Side-chain changes in a minibinder against a putative nucleotide hydrolase

The binder covered a surface of putative 2'-deoxynucleoside 5'-phosphate N-hydrolase 1 made up of an N-terminal strand of alternating methionines and aspartates, the loop that followed it, and the face of a nearby helix.

Target sequence: MDMDMDMDIDIYFAGSIRGGRDDAALYRELIALLESHGTVLTEHVGTDGVEANEAAANLTDTDIYQQDLAWLRQADVVVAEVTTPSLGVGYELGRAVALEKPVCCLYRPDSPHELSAMIRGNDSIRVLEYDSPDTIRPELEAFLEREG

Starting minibinder, 94 residues: NVLRALGNGKPVNITYLRVESIDDDKVTLRGLYEGKVMTATIPVDKLRKIPELYKAIKEGDITVKKAALDKDVVYVMVQAGDEAYILRFRLRPQ

Structure prediction before any mutation:
């Protein structure tokens, strides 16, 4: 029996699991876009939250943390939707930058939430502002081609 | 909790993975998948992006923690030193 790791780009996608209805649909569209360019390691992020992870394995918080960091370490690039503030996404971005991963953050400026200076001011993070998945596609694809 | 799934995959047993060969373009690992001998390949270019893992693989310092199968994709969580990594492989058609 033989198995092979391919050269496809491995993409870690991060987004707020608290986003609910509108954010979940947006994340699924973004993940679908990303999946045409590589493998999204965190494909479950577009589902509703912690129940999916608990149903899979009854994981403790430590298990979830260690598994997500293992995904992050093996990723070729990190793409995060940062419009809705999330402590978890912020932590993942900090670790991604420390691991020297290429990081792209997607932000909708029409949001009532200001993008944190900790993200916008970090020269290691590419920030792309957008209105919809269709409007971000060319810039996001350019990022993946340059950094993948 | 011994056969826990990674994501949505079915748990599978990979007993060990150790280096069989290292070529210019790939590393070949040998192990046991559900009790049968298997080989797994990793492109060197992927490993160059994760130098701590590459070093651990070359030194034989990796331990399989768990693995799962989803369709024809096998996910393997390995411990390398103090850190865990998830390796993603596609089964070759029989």
């Amino acid at each position: 029996m033989d198995m092979d790791m391919d050269m496809d780009i491995d993409i870690y996608f991060a987004g707020s699991i608290r986003g609910g209805r509108d954010d979940a649909a947006l994340y699924r569209e973004l993940i679908a876009l990303l999946e045409s360019h590589g493998t999204v390691l965190t494909e479950h992020v577009g589902t509703d939250g912690v129940e999916a992870n608990e149903a899979a394995a009854n994981l403790t918080d430590t298990d979830i943390y260690q598994q997500d960091l293992a995904w992050l370490r093996q990723a070729d690039v990190v793409v995060a939707e940062v419009t809705t503030p999330s402590l978890g996404v912020g932590y993942e971005l900090g670790r991604a930058v420390a691991l020297e991963k290429p990081v792209c953050c997607l932000y909708r400026p029409d949001s009532p939430h200001e993008l944190s200076a900790m993200i916008r001011g970090n020269d290691s993070i590419r920030v792309l502002e957008y209105d919809s998945p269709d409007t971000i596609r060319p810039e996001l694809e350019a990022f993946l081609e340059r950094e993948g | 909790n011994v056969l826990r799934a990674l994501g949505n995959g079915k748990p599978v047993n990979i007993t060990y993975l150790r280096v069989e060969s290292i070529d210019d373009d790939k590393v070949t690992l040998r192990g046991l998948y559900e009790g049968k001998v298997m080989t797994a390949t990793i492109p060197v270019d992927k490993l160059r992006k994760i130098p701590e893992l590459y070093k651990a693989i070359k030194e034989g310092d990796i331990t399989v923690k768990k693995a799962a199968l989803d369709k024809d994709v096998v996910y393997v969580m390995v411990q390398a030193g103090d850190e865990a990594y998830i390796l993603r492989f596609r089964l070759r058609p029989q």

All structures were predicted, and every statement about binding rested on computed assessments of their interfaces rather than on measurement. At the outset, binder strands 3 and 6 formed backbone hydrogen bonds with target residues Met1 to Met5. Strand 6 also reached target Ala70, Trp71 and Arg73, while binder helix 1 lay near target Asp10 and Asp76. Each step was compared with the baseline, the best design up to that point.

Step 1 combined D45Y in helix 1 with Q94L at the C-terminus, and predicted binding was essentially unchanged. Binder Asp45 had only grazed target Met7, whereas the tyrosine hydrogen-bonded to target Asp76 in a different pose. Leu94 lost the glutamine's faint contact with target Met1. The new bond brought no net gain, and the starting design remained the baseline.

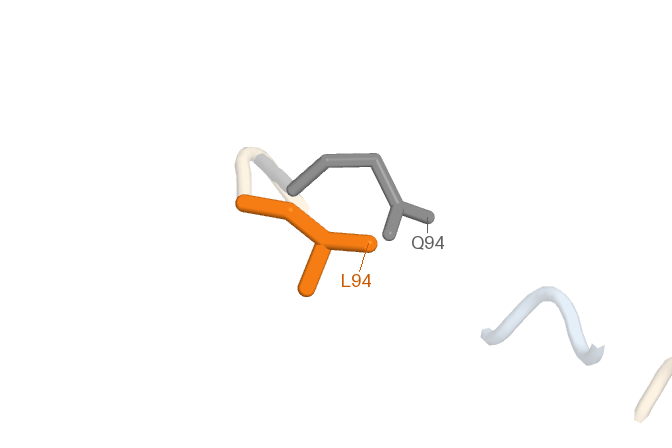
Q94L with the old binder laid onto the new pose, the old side chain gray and the new one orange; target residues, blue in these close-ups, are too distant to appear. Only one of the repeated predictions is pictured each time, with dashes for its possible hydrogen bonds; some don't hold up in repeat predictions, and the text doesn't count them.

In step 2, L87F and F89W in strand 6 were predicted to impair binding severely. Binder Leu87 had rested against target Met5, and Phe89 against Met3, Asp4 and Met5. The variant could not be placed reliably and was discarded. Crowding was a possible cause, but the two enlargements could not be judged separately.

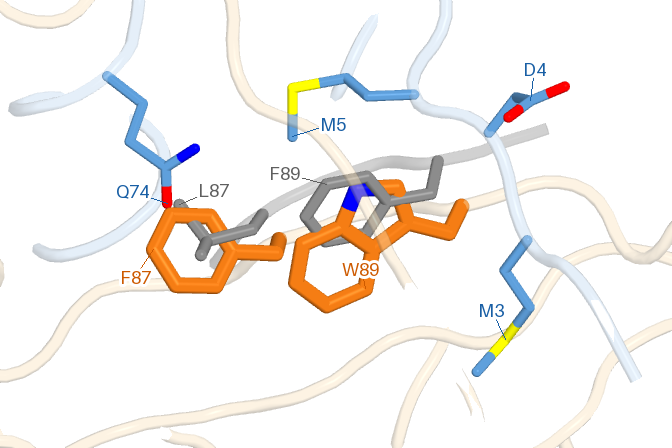
F89W and L87F with target Met3, Asp4, Met5 and Gln74.

Step 3 paired T39E in strand 3 with the loop mutation I50D and came out behind in the prediction. Binder Thr39 had hydrogen-bonded to target Asp2 and, through its backbone, to Met1 and Met3. Glutamate instead put a negative charge beside Asp2, suggesting repulsion. Asp50 only brushed target Arg73 and Gln74, where isoleucine had packed against Gln74. The pose shifted, the salt bridge from binder Arg88 to target Asp6 disappeared, and new contacts near the binder's N-terminus did not compensate. Neither mutation was kept.

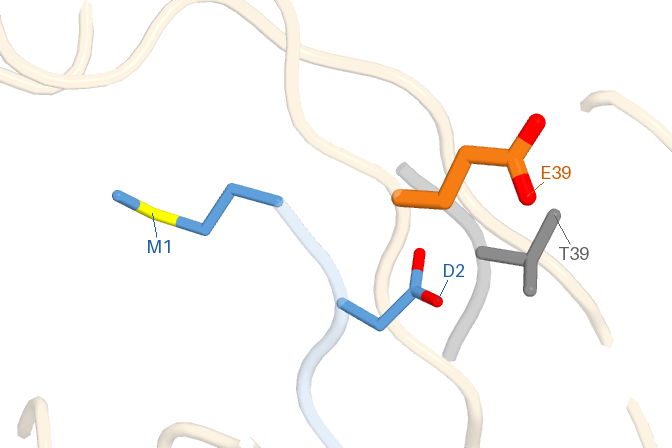
T39E beside target Met1 and Asp2.

Step 4 tested T39Y with F89W, and predicted binding was sharply reduced. The original residues had engaged the target's N-terminal strand from binder strands 3 and 6, but this variant had no dependable pose and was dropped. Trp89 had now appeared in two large setbacks, though never alone.

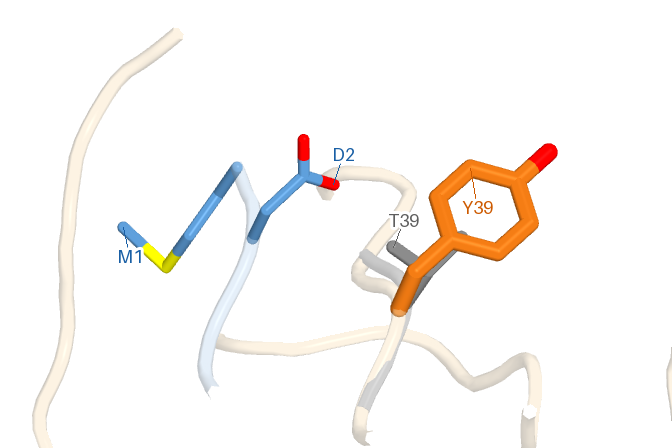
T39Y near target Met1 and Asp2, with the variant laid onto the earlier design's pose.

With L87W and L91N in strand 6, step 5 left predicted binding about level. Binder Trp87 kept the leucine's contact with target Met5, showing that a large ring could fit there. Polar Asn91 merely skimmed target Met1 to Met3, where leucine had packed against both methionines. Contacts from binder Ala40, Met77 and Tyr85 also vanished, losses that did not explain the even outcome. The baseline stood.

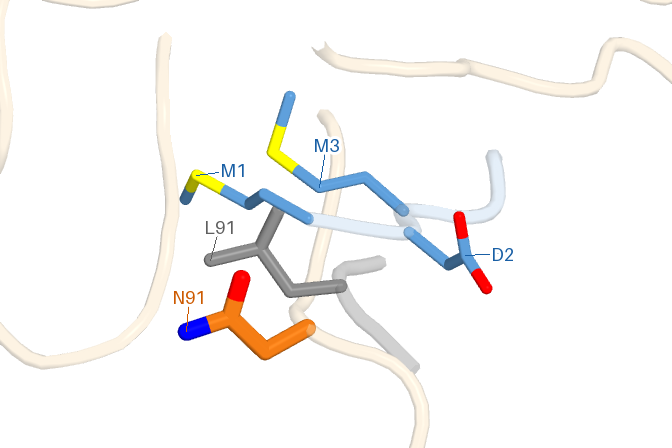
L91N with target Met1, Asp2 and Met3.

Step 6 introduced T39V and I42L in strand 3, a pair expected to reduce affinity greatly. Valine removed the hydroxyl of binder Thr39, which had bonded to target Asp2, and leucine reshaped the side chain that had touched target Met5. With no trustworthy model of the complex, the size of the loss went unexplained. Both were set aside.

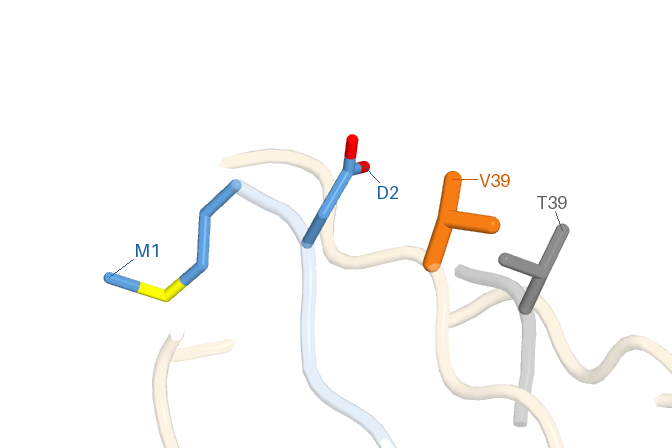
T39V next to target Met1 and Asp2.

M77H in strand 5 and Y85I in strand 6 put step 7 far behind in the prediction. Binder Met77 had lain against target Gln67, and Tyr85 against target Arg73. A flat aromatic ring can cover an arginine side chain in a way that isoleucine cannot, which may have mattered. The variant's placement was uncertain, however, and histidine could also have contributed. The pair was rejected.

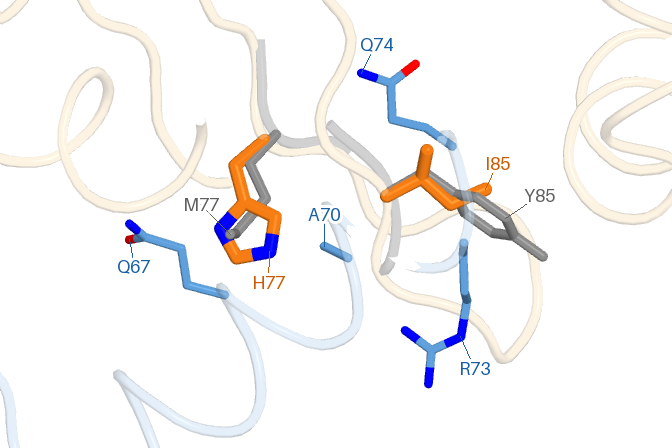
Y85I and M77H with target Gln67, Ala70, Arg73 and Gln74, the variant laid onto the earlier design's pose.

Step 8, K66H in strand 4 with L87Y, reduced predicted binding. Binder Lys66 had been only marginally in contact with target Leu59, while Leu87 had met target Met5. No convincing pose emerged, and the baseline was retained. Since tryptophan had been tolerated at position 87, size alone was an unlikely explanation.

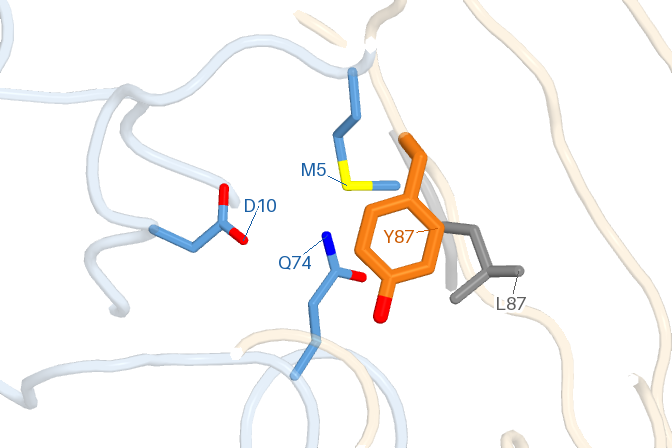
L87Y among target Met5, Asp10 and Gln74.

Predicted binding hardly moved in step 9, which made K66R and, in strand 6, R90N. Binder Arg66 lost the faint contact with target Leu59. Asn90 preserved the backbone pairing with target Asp4, as a change of side chain often allows, and added a hydrogen bond to Asp6. Meanwhile binder Thr41 lost its bond to target Asp4, and Arg92 its salt bridge to target Asp2. Gains and losses apparently cancelled, and neither mutation was adopted.

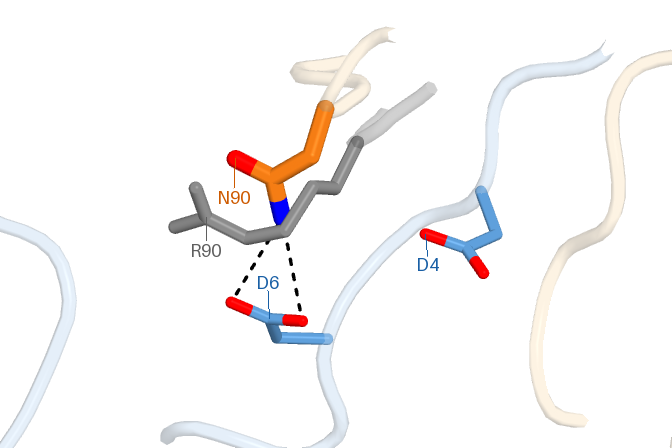
R90N with target Asp4 and Asp6.

Step 10 brought together Y33M in strand 2 and I86F in strand 6, with no clear change in predicted binding. Binder Met33 touched target Met1 as tyrosine had. Phe86 kept target Ala70, exchanged Trp71 for Gln67, and gained a backbone hydrogen bond to Gln74. Losses elsewhere included the salt bridge from binder Lys46 to target Asp76. Both sites seemed to accept another hydrophobic residue, but the baseline stayed.

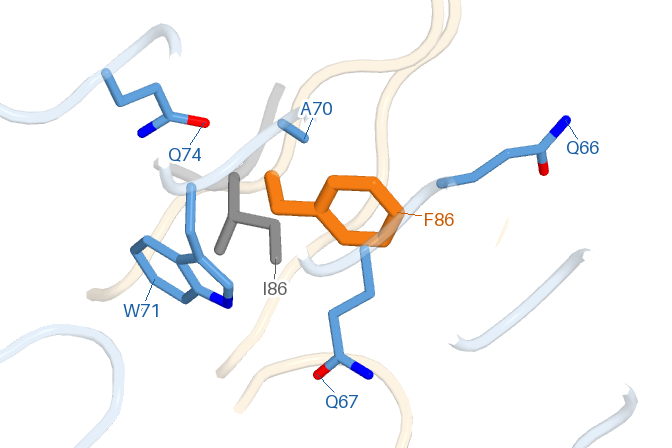
I86F with target Gln66, Gln67, Ala70, Trp71 and Gln74.

In step 11, K49R in helix 1 and A84I in strand 6 improved predicted binding. Binder Arg49 retained the salt bridge to target Asp76 and also packed against it, plausibly because its broad guanidinium group suits a carboxylate. Ile84 kept alanine's backbone hydrogen bond to target Arg73. Binder Tyr85 gained contact with target Gln74 and binder Arg4 with target Leu59, while Lys46 released Asp76. The credit could not be divided, and both mutations entered the baseline.

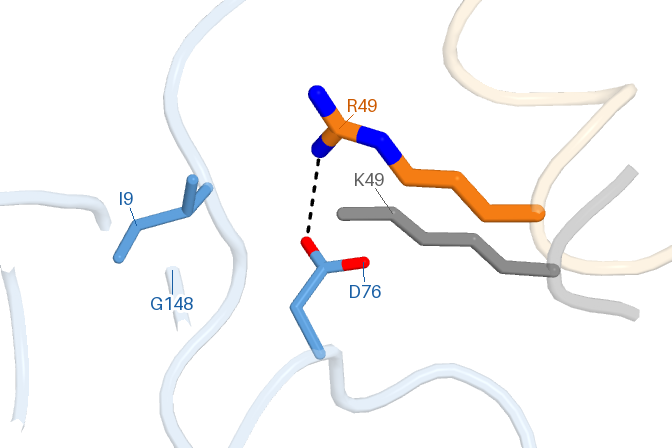
K49R with target Ile9, Asp76 and Gly148.

Step 12, A40E in strand 3 with K46M in helix 1, was predicted to impair binding greatly. Binder Ala40 had sat against target Met3. Lys46 had touched target Met5, bonded to the Asp8 backbone and formed a salt bridge with Asp10. The variant lacked a credible pose and was abandoned. Placing a charge against methionine and removing one from an acidic patch were both plausible causes.

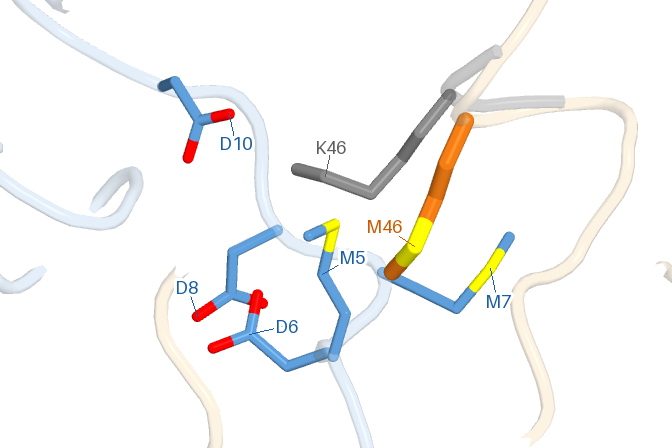
K46M with target Met5 to Asp8 and Asp10, the variant laid onto the earlier design's pose.

Step 13 combined L3V in the N-terminal loop with D45P in helix 1 and came out ahead in the prediction. Binder Leu3 had contacted target His44 and made a backbone hydrogen bond to Gln67, whereas valine only grazed His44. Pro45 settled against target Met7, which aspartate had scarcely reached. A nonpolar ring suits methionine, making this the likelier source of the gain, though it was not isolated. Both were carried forward.

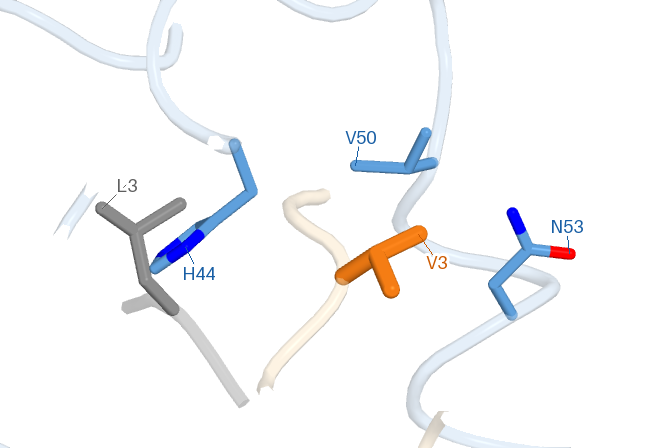
L3V with target His44, Val50 and Asn53, the old binder laid onto the new pose.

R4V in the same loop and Y85S, tested in step 14, were expected to reduce affinity substantially. Binder Val4 touched target His44, Ala52 and Ala55 but lacked arginine's hydrogen bond to His44. Ser85 gave up target Arg73 and only brushed Ala70. The neighboring binder residues Glu83 and Ile84 also lost contacts with Arg73, suggesting that the ring had supported this whole patch. The baseline was kept.

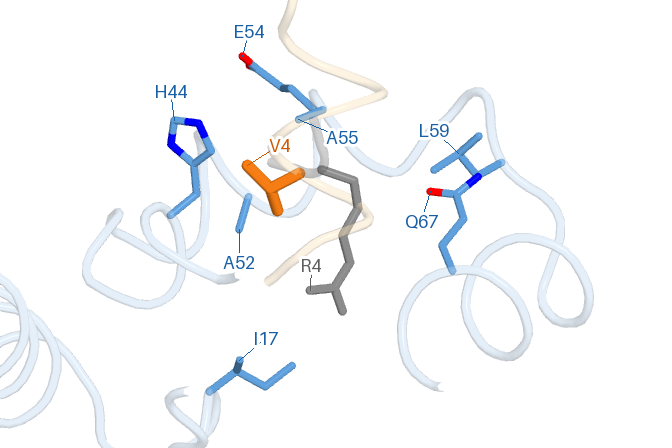
R4V with nearby target residues including His44, Ala52 and Ala55.

Step 15 made the loop mutation V2P together with Y85W, and predicted binding improved. Binder Pro2 met target Ile17 and Val45, where valine had met Val50. Trp85 covered target Gln74 as well as Arg73, consistent with a preference for a broad ring there. Binder Lys46 added a salt bridge and a hydrogen bond to target Asp6, and Gly7 bonded to target Asn58. The pair became part of the baseline, their separate contributions unknown.

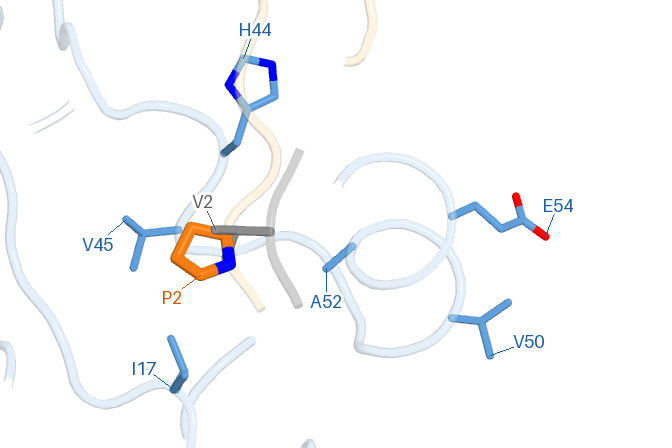
V2P with nearby target residues including Ile17, Val45 and Val50.

Step 16 paired T39R with I42L and was expected to enhance affinity. Binder Arg39 preserved the backbone pairing with target Met1 and Met3, and Leu42 still touched Met5. Binder Arg49 gained a bond to the target Asp8 backbone, while Gly7 and Thr41 each lost a hydrogen bond. A positive charge may have suited the acidic strand better than glutamate, tyrosine or valine, although no new salt bridge appeared. Leu42 had also been present in step 6, so its outcome depended on context. Both were retained.

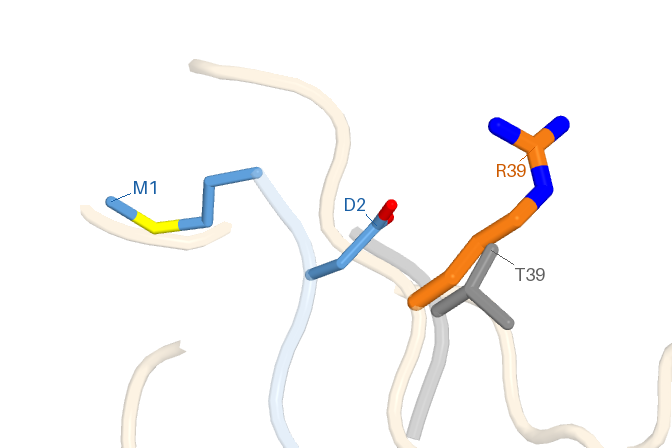
T39R beside target Met1 and Asp2.

In step 17, D70S in strand 4 with F89W came out behind in the prediction. Binder position 70 had no lasting target contact before or after. Trp89 touched target Met3, Asp4 and Met5 as phenylalanine had, but binder Leu87 lost Met5, perhaps displaced by the larger ring. New contacts from binder Thr41 and Arg88 did not make up the difference, and neither mutation was kept.

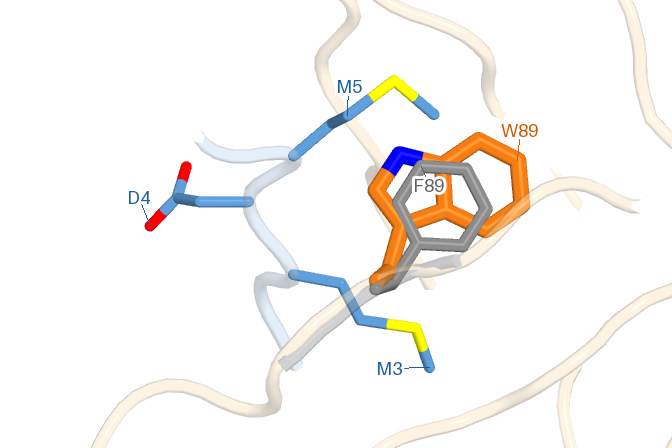
F89W against target Met3, Asp4 and Met5.

The best design was therefore that of step 16, carrying V2P, L3V, T39R, I42L, D45P, K49R, A84I and Y85W. Its interface was modelled with confidence, and its predicted binding was greatly improved over the start.

Final sequence: NPVRALGNGKPVNITYLRVESIDDDKVTLRGLYEGKVMRATLPVPKLRRIPELYKAIKEGDITVKKAALDKDVVYVMVQAGDEIWILRFRLRPQ

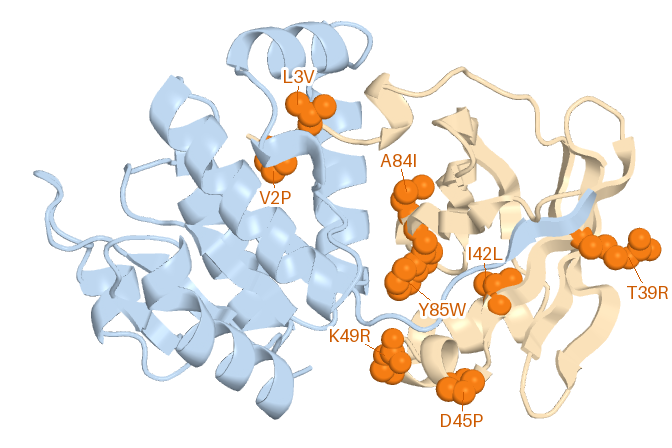
The final complex, with the target pale blue, the binder pale orange and side chains that differ from the start shown as orange spheres.

The predictions favored a binder that paired with the target's N-terminal strand through the backbones of positions 37, 39, 41, 90 and 92, and met its methionines with nonpolar side chains such as Ala40, Leu42, Pro45 and Phe89. The target's aspartates were served by positive charges at binder positions 46, 49, 88 and 92, with arginine also favored at 39. On the target helix, the preferred arrangement placed a broad aromatic ring at binder position 85 over Arg73 and Gln74, flanked by Glu83 and a hydrophobic residue at 86. The changes to avoid, all observed in pairs, were acidic residues at binder positions 39, 40 or 50, tyrosine or valine at 39, loss of the charge at 46, loss of the ring at 85, and tryptophan at 89, which accompanied reduced predicted binding every time it was tried.